Q: The target is the ribonuclease VapC from Microbacterium: MLIYVDTSAALKRVFEEDESAALMTAIDEAVLGGDRLISSHLTRVELGRGIRRRIEFESHARLTSAFEAATADIAFAPMSPSIIESARIIGPPVLRSLDAIHLAAAIAVGAGEVWTYDERLAAASEEMGIVARMPS

The starting binder is a nanobody, numbered sequentially along its chain: EVQLVESGGGLVQPGGSLRLSCAASDYTFSYLPMGWYRQAPGKGREFVAAIGRSGITKYADSVKGRFTISRDNSKNTVYLQMNSLRAEDTAVYYCAATYSILRGFEYWGQGTQVTVSS

Structure prediction before any mutation:
Amino acid sequence: MLIYVDTSAALKRVFEEDESAALMTAIDEAVLGGDRLISSHLTRVELGRGIRRRIEFESHARLTSAFEAATADIAFAPMSPSIIESARIIGPPVLRSLDAIHLAAAIAVGAGEVWTYDERLAAASEEMGIVARMPS
Amino acid sequence: EVQLVESGGGLVQPGGSLRLSCAASDYTFSYLPMGWYRQAPGKGREFVAAIGRSGITKYADSVKGRFTISRDNSKNTVYLQMNSLRAEDTAVYYCAATYSILRGFEYWGQGTQVTVSS
Repeated sequence: MLIYVDTSAALKRVFEEDESAALMTAIDEAVLGGDRLISSHLTRVELGRGIRRRIEFESHARLTSAFEAATADIAFAPMSPSIIESARIIGPPVLRSLDAIHLAAAIAVGAGEVWTYDERLAAASEEMGIVARMPS
Repeated sequence: EVQLVESGGGLVQPGGSLRLSCAASDYTFSYLPMGWYRQAPGKGREFVAAIGRSGITKYADSVKGRFTISRDNSKNTVYLQMNSLRAEDTAVYYCAATYSILRGFEYWGQGTQVTVSS
């Protein structure tokens, strides 16, 4: 099964939060069980910028290591024009643009589940018939 | 990049104990599963013990009950407590780390010699 992992989930692999231990266990169990993690290149941009904001002006090596940890075992799908066009109209009007791109990408790659800690993206995924998970 | 430095090796009598330490470079330690491997002369590298980010441990059957892996994230250090040492434990012990469970351990220390002889 393909599991779409958004930025909010990937960030918990780098910054220890209440759900981080549960997330890391769930990822290990899923991948070892034959599931595969996928995301979009949007996630790479969001992670790079998000890590830089949280780690402040740390060394380049430290930023690179955090990015490697956040993206480990994740495949990244291209952001095709069809994904962008779908994102323009997908989901309820309150779904923010970046989350709409995540949802459109998850559908386009045929993800069976979306793993996210963003409640709006989780709700929109469920409305589209894709199981949303927030391991805790 | 991740840099790993082992210490604590030495010469010990059978039945003795040693504690190996592996210091990891800076901030990256808490992201990483860590492990210990060993290599005896003329043999391949073999798994000894591993510890995950959450503290879950795994051991080779040959060391269960004698060796204990632990980590101290505040010191960026992983430890291997080796008790009841035997001659067959003689090897160079390597600390290892990875970001990826699919790729296996990717970063290795220089190794520290453990010699068990009467």

Where does it sit?

A: On a mostly helical surface, where the target's hydrophobic Val14, Met24, Val31, Leu32 and Ala69 lie among polar residues, including Asp28, Ser65 and a loop's Asp73. Every structure and binding outcome here comes from computation rather than experiment.

Q: Binder Ile101, in CDR3, touches target Val31 and Leu32, and its backbone hydrogen-bonds to target Asp73. Should I101L go into affinity maturation?

A: It is optional; predicted binding seems unaffected. Leucine keeps the backbone bond and touches target Asp28 and Val31, apparently an even trade. The parent, meaning the best design so far, stays.

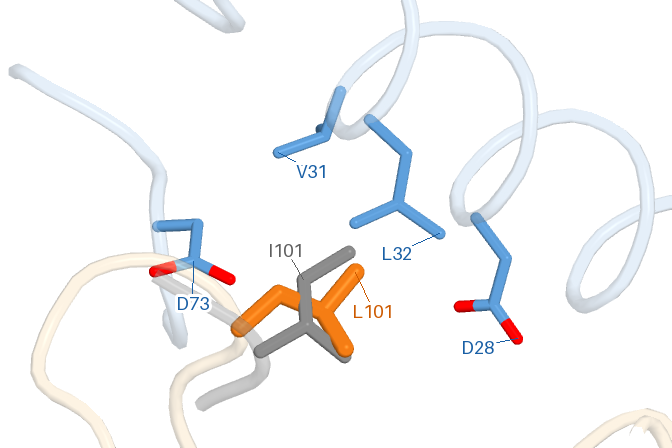
I101L beside target Asp28, Val31, Leu32 and Asp73, with the old side chain gray, the new orange and target residues blue. Dashes in these pictures mark polar contacts in a single prediction; the discussion ignores those that don't recur across predictions.

Q: In CDR2, Arg53 touches target Met24, near the like-charged target Arg13. In CDR3, Tyr99 hydrogen-bonds to target Ser65 and lies against target Glu68 and Ala69. What do R53H and Y99F together do to affinity?

A: They lower predicted affinity sharply. No reliable pose emerges, and neither substitution can be blamed individually.

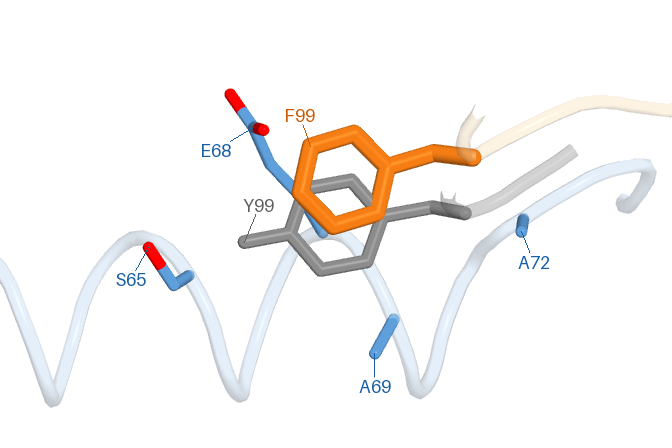
Y99F beside target Ser65, Glu68 and Ala69.

Q: Binder Ser100 hydrogen-bonds to target Asp73. Should I expect Y99F with S100I to boost binding?

A: No, expect a steep decline. The binder's placement becomes uncertain; removing two hydrogen-bonding hydroxyls is a plausible cause.

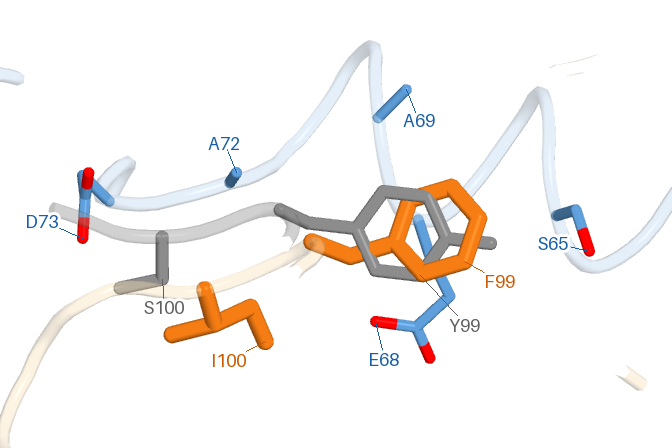
Y99F and S100I, overlaid on the parent's pose, beside target Ser65 and Asp73.

Q: Is S100N alone worth including, with an amide replacing the hydroxyl that meets target Asp73?

A: No; it is predicted to undermine binding severely, leaving no dependable pose. Asparagine can also hydrogen-bond, so serine's small size or geometry may matter.

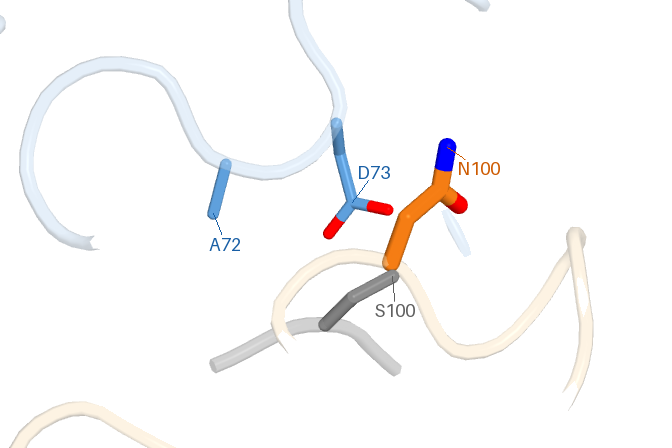
S100N beside target Ala72 and Asp73.

Q: How does affinity respond to R53Y with S100Y, changing the contacts to target Met24 and Asp73?

A: Predicted affinity falls a long way. There is no trustworthy structure to inspect, though the result fits a need for something small at binder position 100.

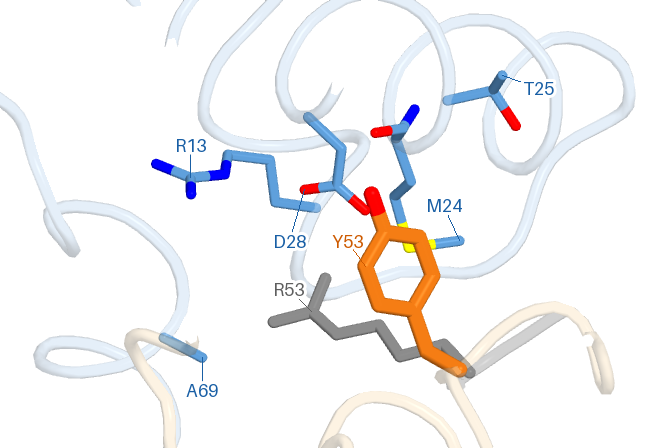
R53Y, overlaid on the parent's pose, beside target Arg13 and Met24.

Q: Is a boost likely from Y99H, changing the ring against target Ser65, Glu68 and Ala69?

A: No, expect a large decline, with the pose unresolved. Histidine's smaller ring probably cannot match tyrosine's reach and packing.

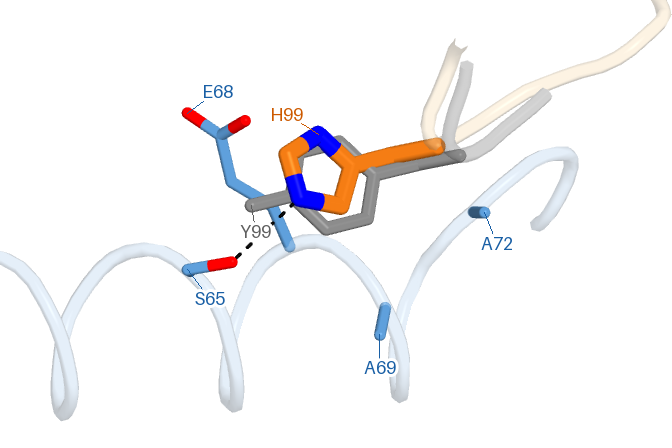
Y99H beside target Ser65, Glu68 and Ala69.

Q: Leu102, in CDR3, touches target Val31 and Asp73, bonding to the latter through its backbone. Should L102Q go forward?

A: Yes; it seems to boost modelled binding, and this design becomes the parent. Glutamine keeps both interactions with target Asp73, while binder positions 101 and 102 lose contact with target Val31. A polar side chain may suit this acidic neighbour better.

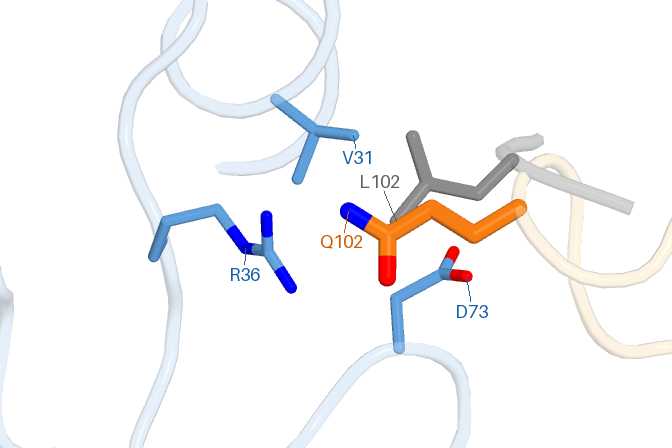
L102Q beside target Val31, Arg36 and Asp73.

Q: Gly52, in CDR2, makes no consistent target contact. What does G52L do to affinity?

A: It raises predicted affinity greatly and joins L102Q in the parent. Leucine rests against target Asp28 and Leu32, probably filling empty space. Elsewhere, binder Phe29 reaches target Val14, and hydrogen bonds link binder Asp26's backbone to target Arg62 and binder Arg53 to target Ala69's backbone. Binder Tyr31 loses its packing against target Ser65, Ala66 and Ala69.

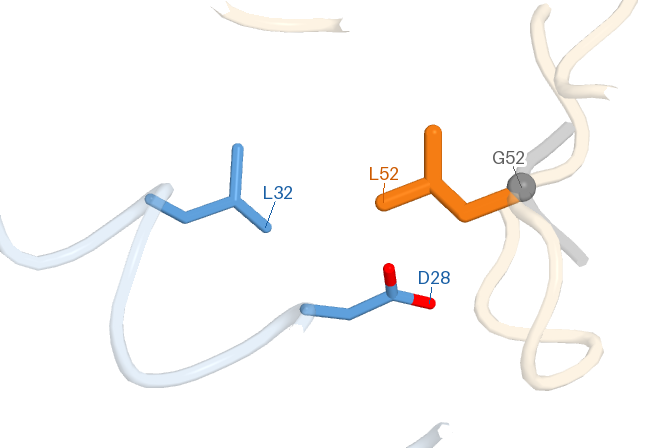
G52L beside target Asp28 and Leu32.

Q: Should I expect a gain from L52S, replacing that leucine against target Asp28 and Leu32?

A: No, expect a steep drop. Serine hydrogen-bonds to target Asp28 but gives up target Leu32, and the new contacts from binder Asp26 and Phe29 disappear. Hydrophobic bulk seems more valuable here than a hydrogen bond.

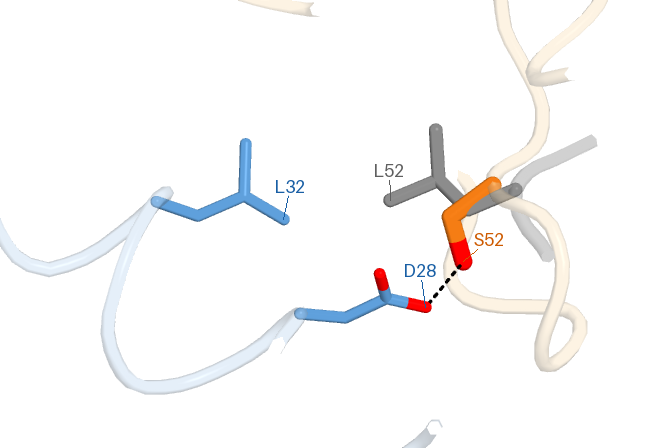
L52S beside target Asp28 and Leu32.

Q: Thr28, in CDR1, grazes target Ser65, and in this parent Ile101 touches target Val31 and Leu32. Should T28F with I101L go into maturation?

A: No; the pair is predicted to weaken binding greatly. Phenylalanine meets target Ser65 and Ala66, but Leu101 misses target Leu32, and binder Asp26 and Phe29 lose those same contacts. The losses may outweigh the added packing.

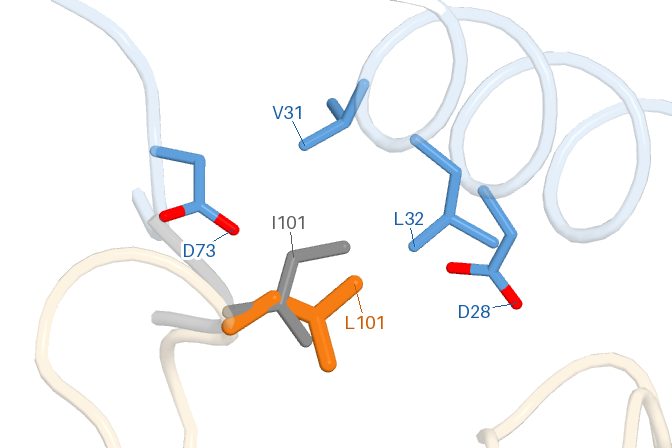
I101L beside target Val31, Leu32 and Asp73.

Q: What does T28F alone do, at that light contact with target Ser65?

A: It lowers predicted affinity. The ring lies against target Arg62, Ser65 and Ala66, and binder Arg103 gains a salt bridge to target Glu68. However, binder Asp26 loses target Arg62 and Ile101 loses target Leu32, suggesting that the bulk shifts the fit.

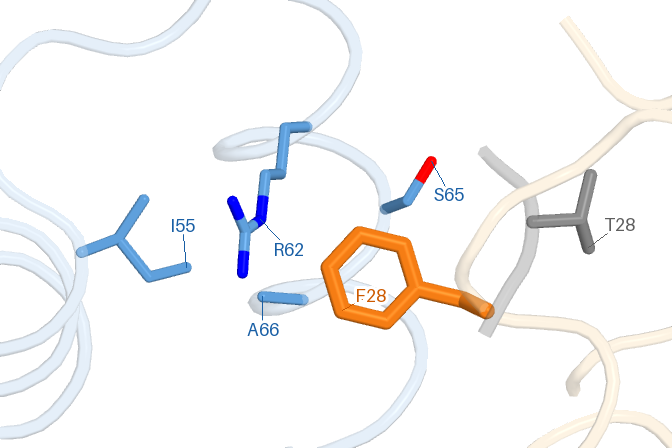
T28F beside target Arg62, Ser65 and Ala66, with the parent overlaid on the new pose.

Q: Would I101L alone help this parent, where isoleucine contacts target Val31 and Leu32?

A: No, expect a decline. Leucine keeps target Val31 but loses target Leu32, and binder Asp26, Phe29 and Gln102 also shed contacts. The substitution is neutral in the starting design, so its effect apparently depends on its surroundings.

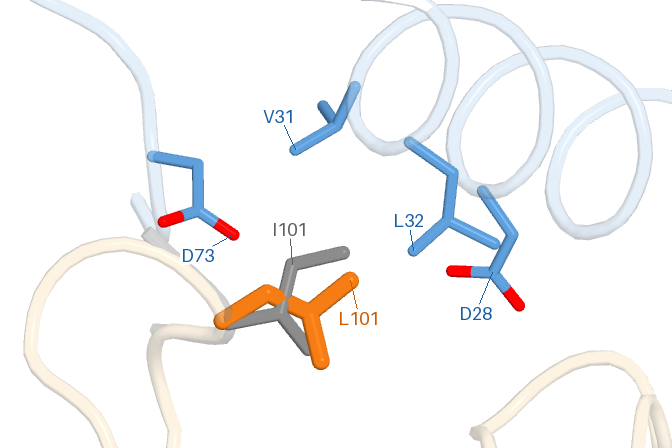
I101L beside target Asp28, Val31 and Leu32.

Q: Pro33, in CDR1, has no persistent target contact. Should P33H go forward together with I101L?

A: Yes; the pair seems to boost computed binding, and both enter the parent. His33 only brushes target Asp28, but Leu101 now touches both target Val31 and Leu32, and binder Tyr31 regains target Val14, Ser65 and Ala66. Since I101L alone sets the same parent back, His33 probably makes the difference, perhaps by reseating the loops.

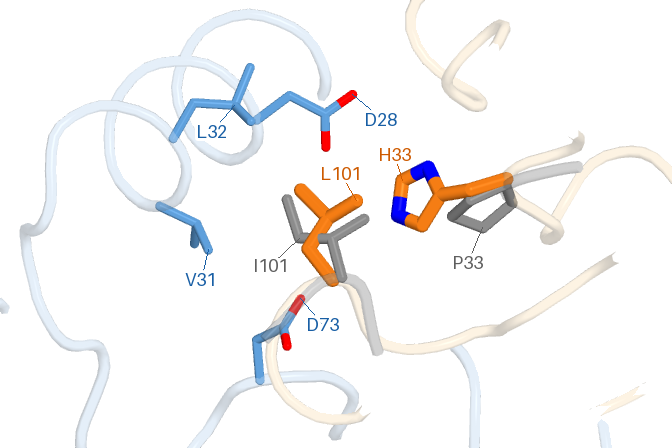
I101L and P33H beside target Asp28, Val31 and Leu32.

Q: Binder Gln102 touches target Asp73 and bonds to it through the backbone. What does the reversal Q102L do to affinity?

A: Nothing meaningful; predicted affinity holds steady, so glutamine stays. Leucine keeps those interactions and adds target Val31 and Arg36. The contacts do not explain why glutamine's earlier advantage vanishes.

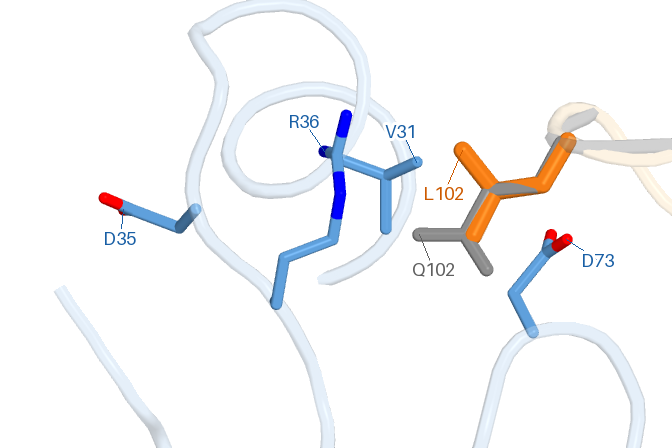
Q102L beside target Val31, Arg36 and Asp73.

Q: The binder's own Leu32, in CDR1, lacks a stable target contact. Should I expect L32F to boost binding?

A: No, expect no change, and the parent stands. Phenylalanine does not engage the target either, which is probably why.

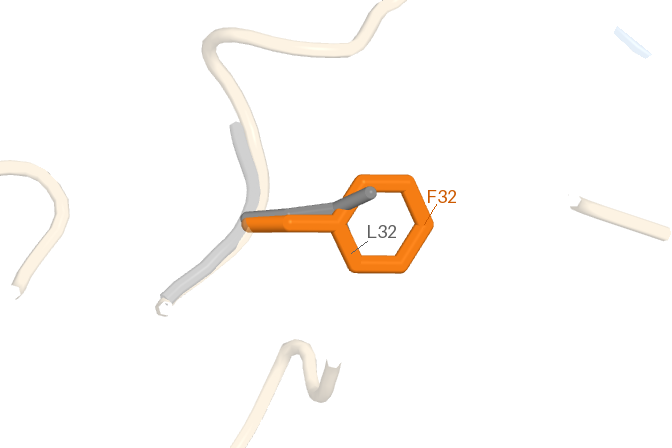
L32F, with no target residue near enough to draw.

Q: Binder Thr28 still skims target Ser65, while Thr98, in CDR3, makes no lasting contact. Does T28F with T98S belong in maturation?

A: No; modelled binding is far weaker. Phe28 presses against target Ser65, Ser98 remains unengaged, and Gln102 gains target Val31. These contacts do not explain the drop. T28F is suspect from its earlier result, but T98S may contribute.

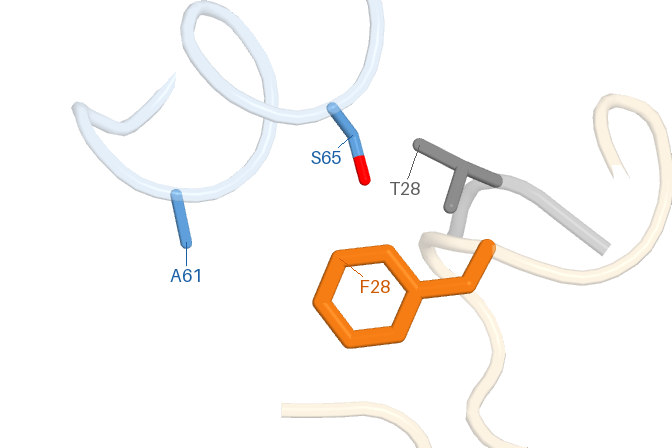
T28F beside target Ala61 and Ser65.

Q: What does Q102K do to affinity, where glutamine meets target Asp73?

A: Predicted affinity holds steady, and the parent is kept. Lysine retains the packing and backbone bond without forming a salt bridge, suggesting that the backbone does most of the work here.

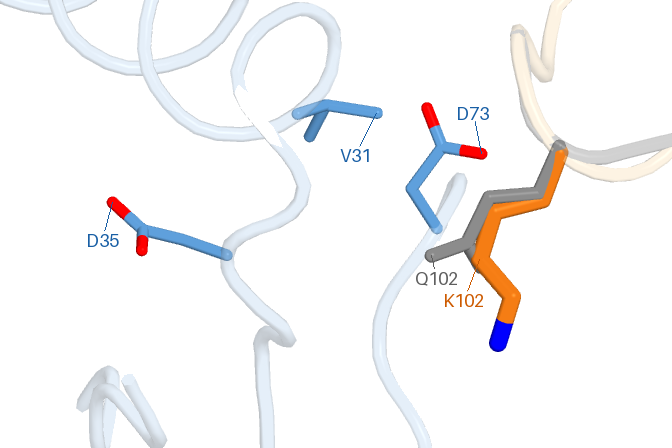
Q102K beside target Val31, Asp35 and Asp73.

Q: Which design is best overall?

A: The one carrying P33H, G52L, I101L and L102Q, which has a confidently modelled interface and far better predicted binding than the start: EVQLVESGGGLVQPGGSLRLSCAASDYTFSYLHMGWYRQAPGKGREFVAAILRSGITKYADSVKGRFTISRDNSKNTVYLQMNSLRAEDTAVYYCAATYSLQRGFEYWGQGTQVTVSS

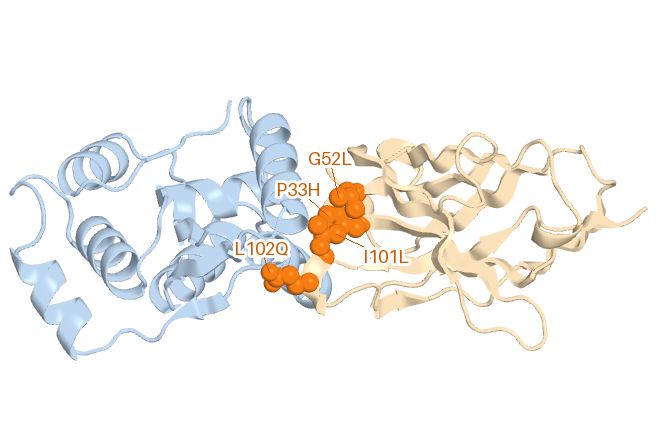
The whole complex, with the target pale blue, the binder pale orange and side chains differing from the start as orange spheres.

Q: What does this target want from a binder?

A: The predictions favor a CDR3 anchored on target Asp73 through a small serine at 100 and the backbones of 101 and 102. They favor tyrosine at 99 against target Ser65, Glu68 and Ala69, and an aliphatic side chain at 101 reaching both target Val31 and Leu32. Binder position 102 accepts glutamine, leucine or lysine in the final setting.

In CDR2, they favor hydrophobic leucine at 52 against target Asp28 and Leu32, with binder Ser54 hydrogen-bonding to that aspartate and Arg53 covering target Met24. In CDR1, Tyr27 and Tyr31 supply aromatic packing, and His33 is favored alongside Leu101.

They argue against enlarging binder Ser100, replacing Tyr99 with histidine, shrinking Leu52 to serine, or putting phenylalanine at binder position 28.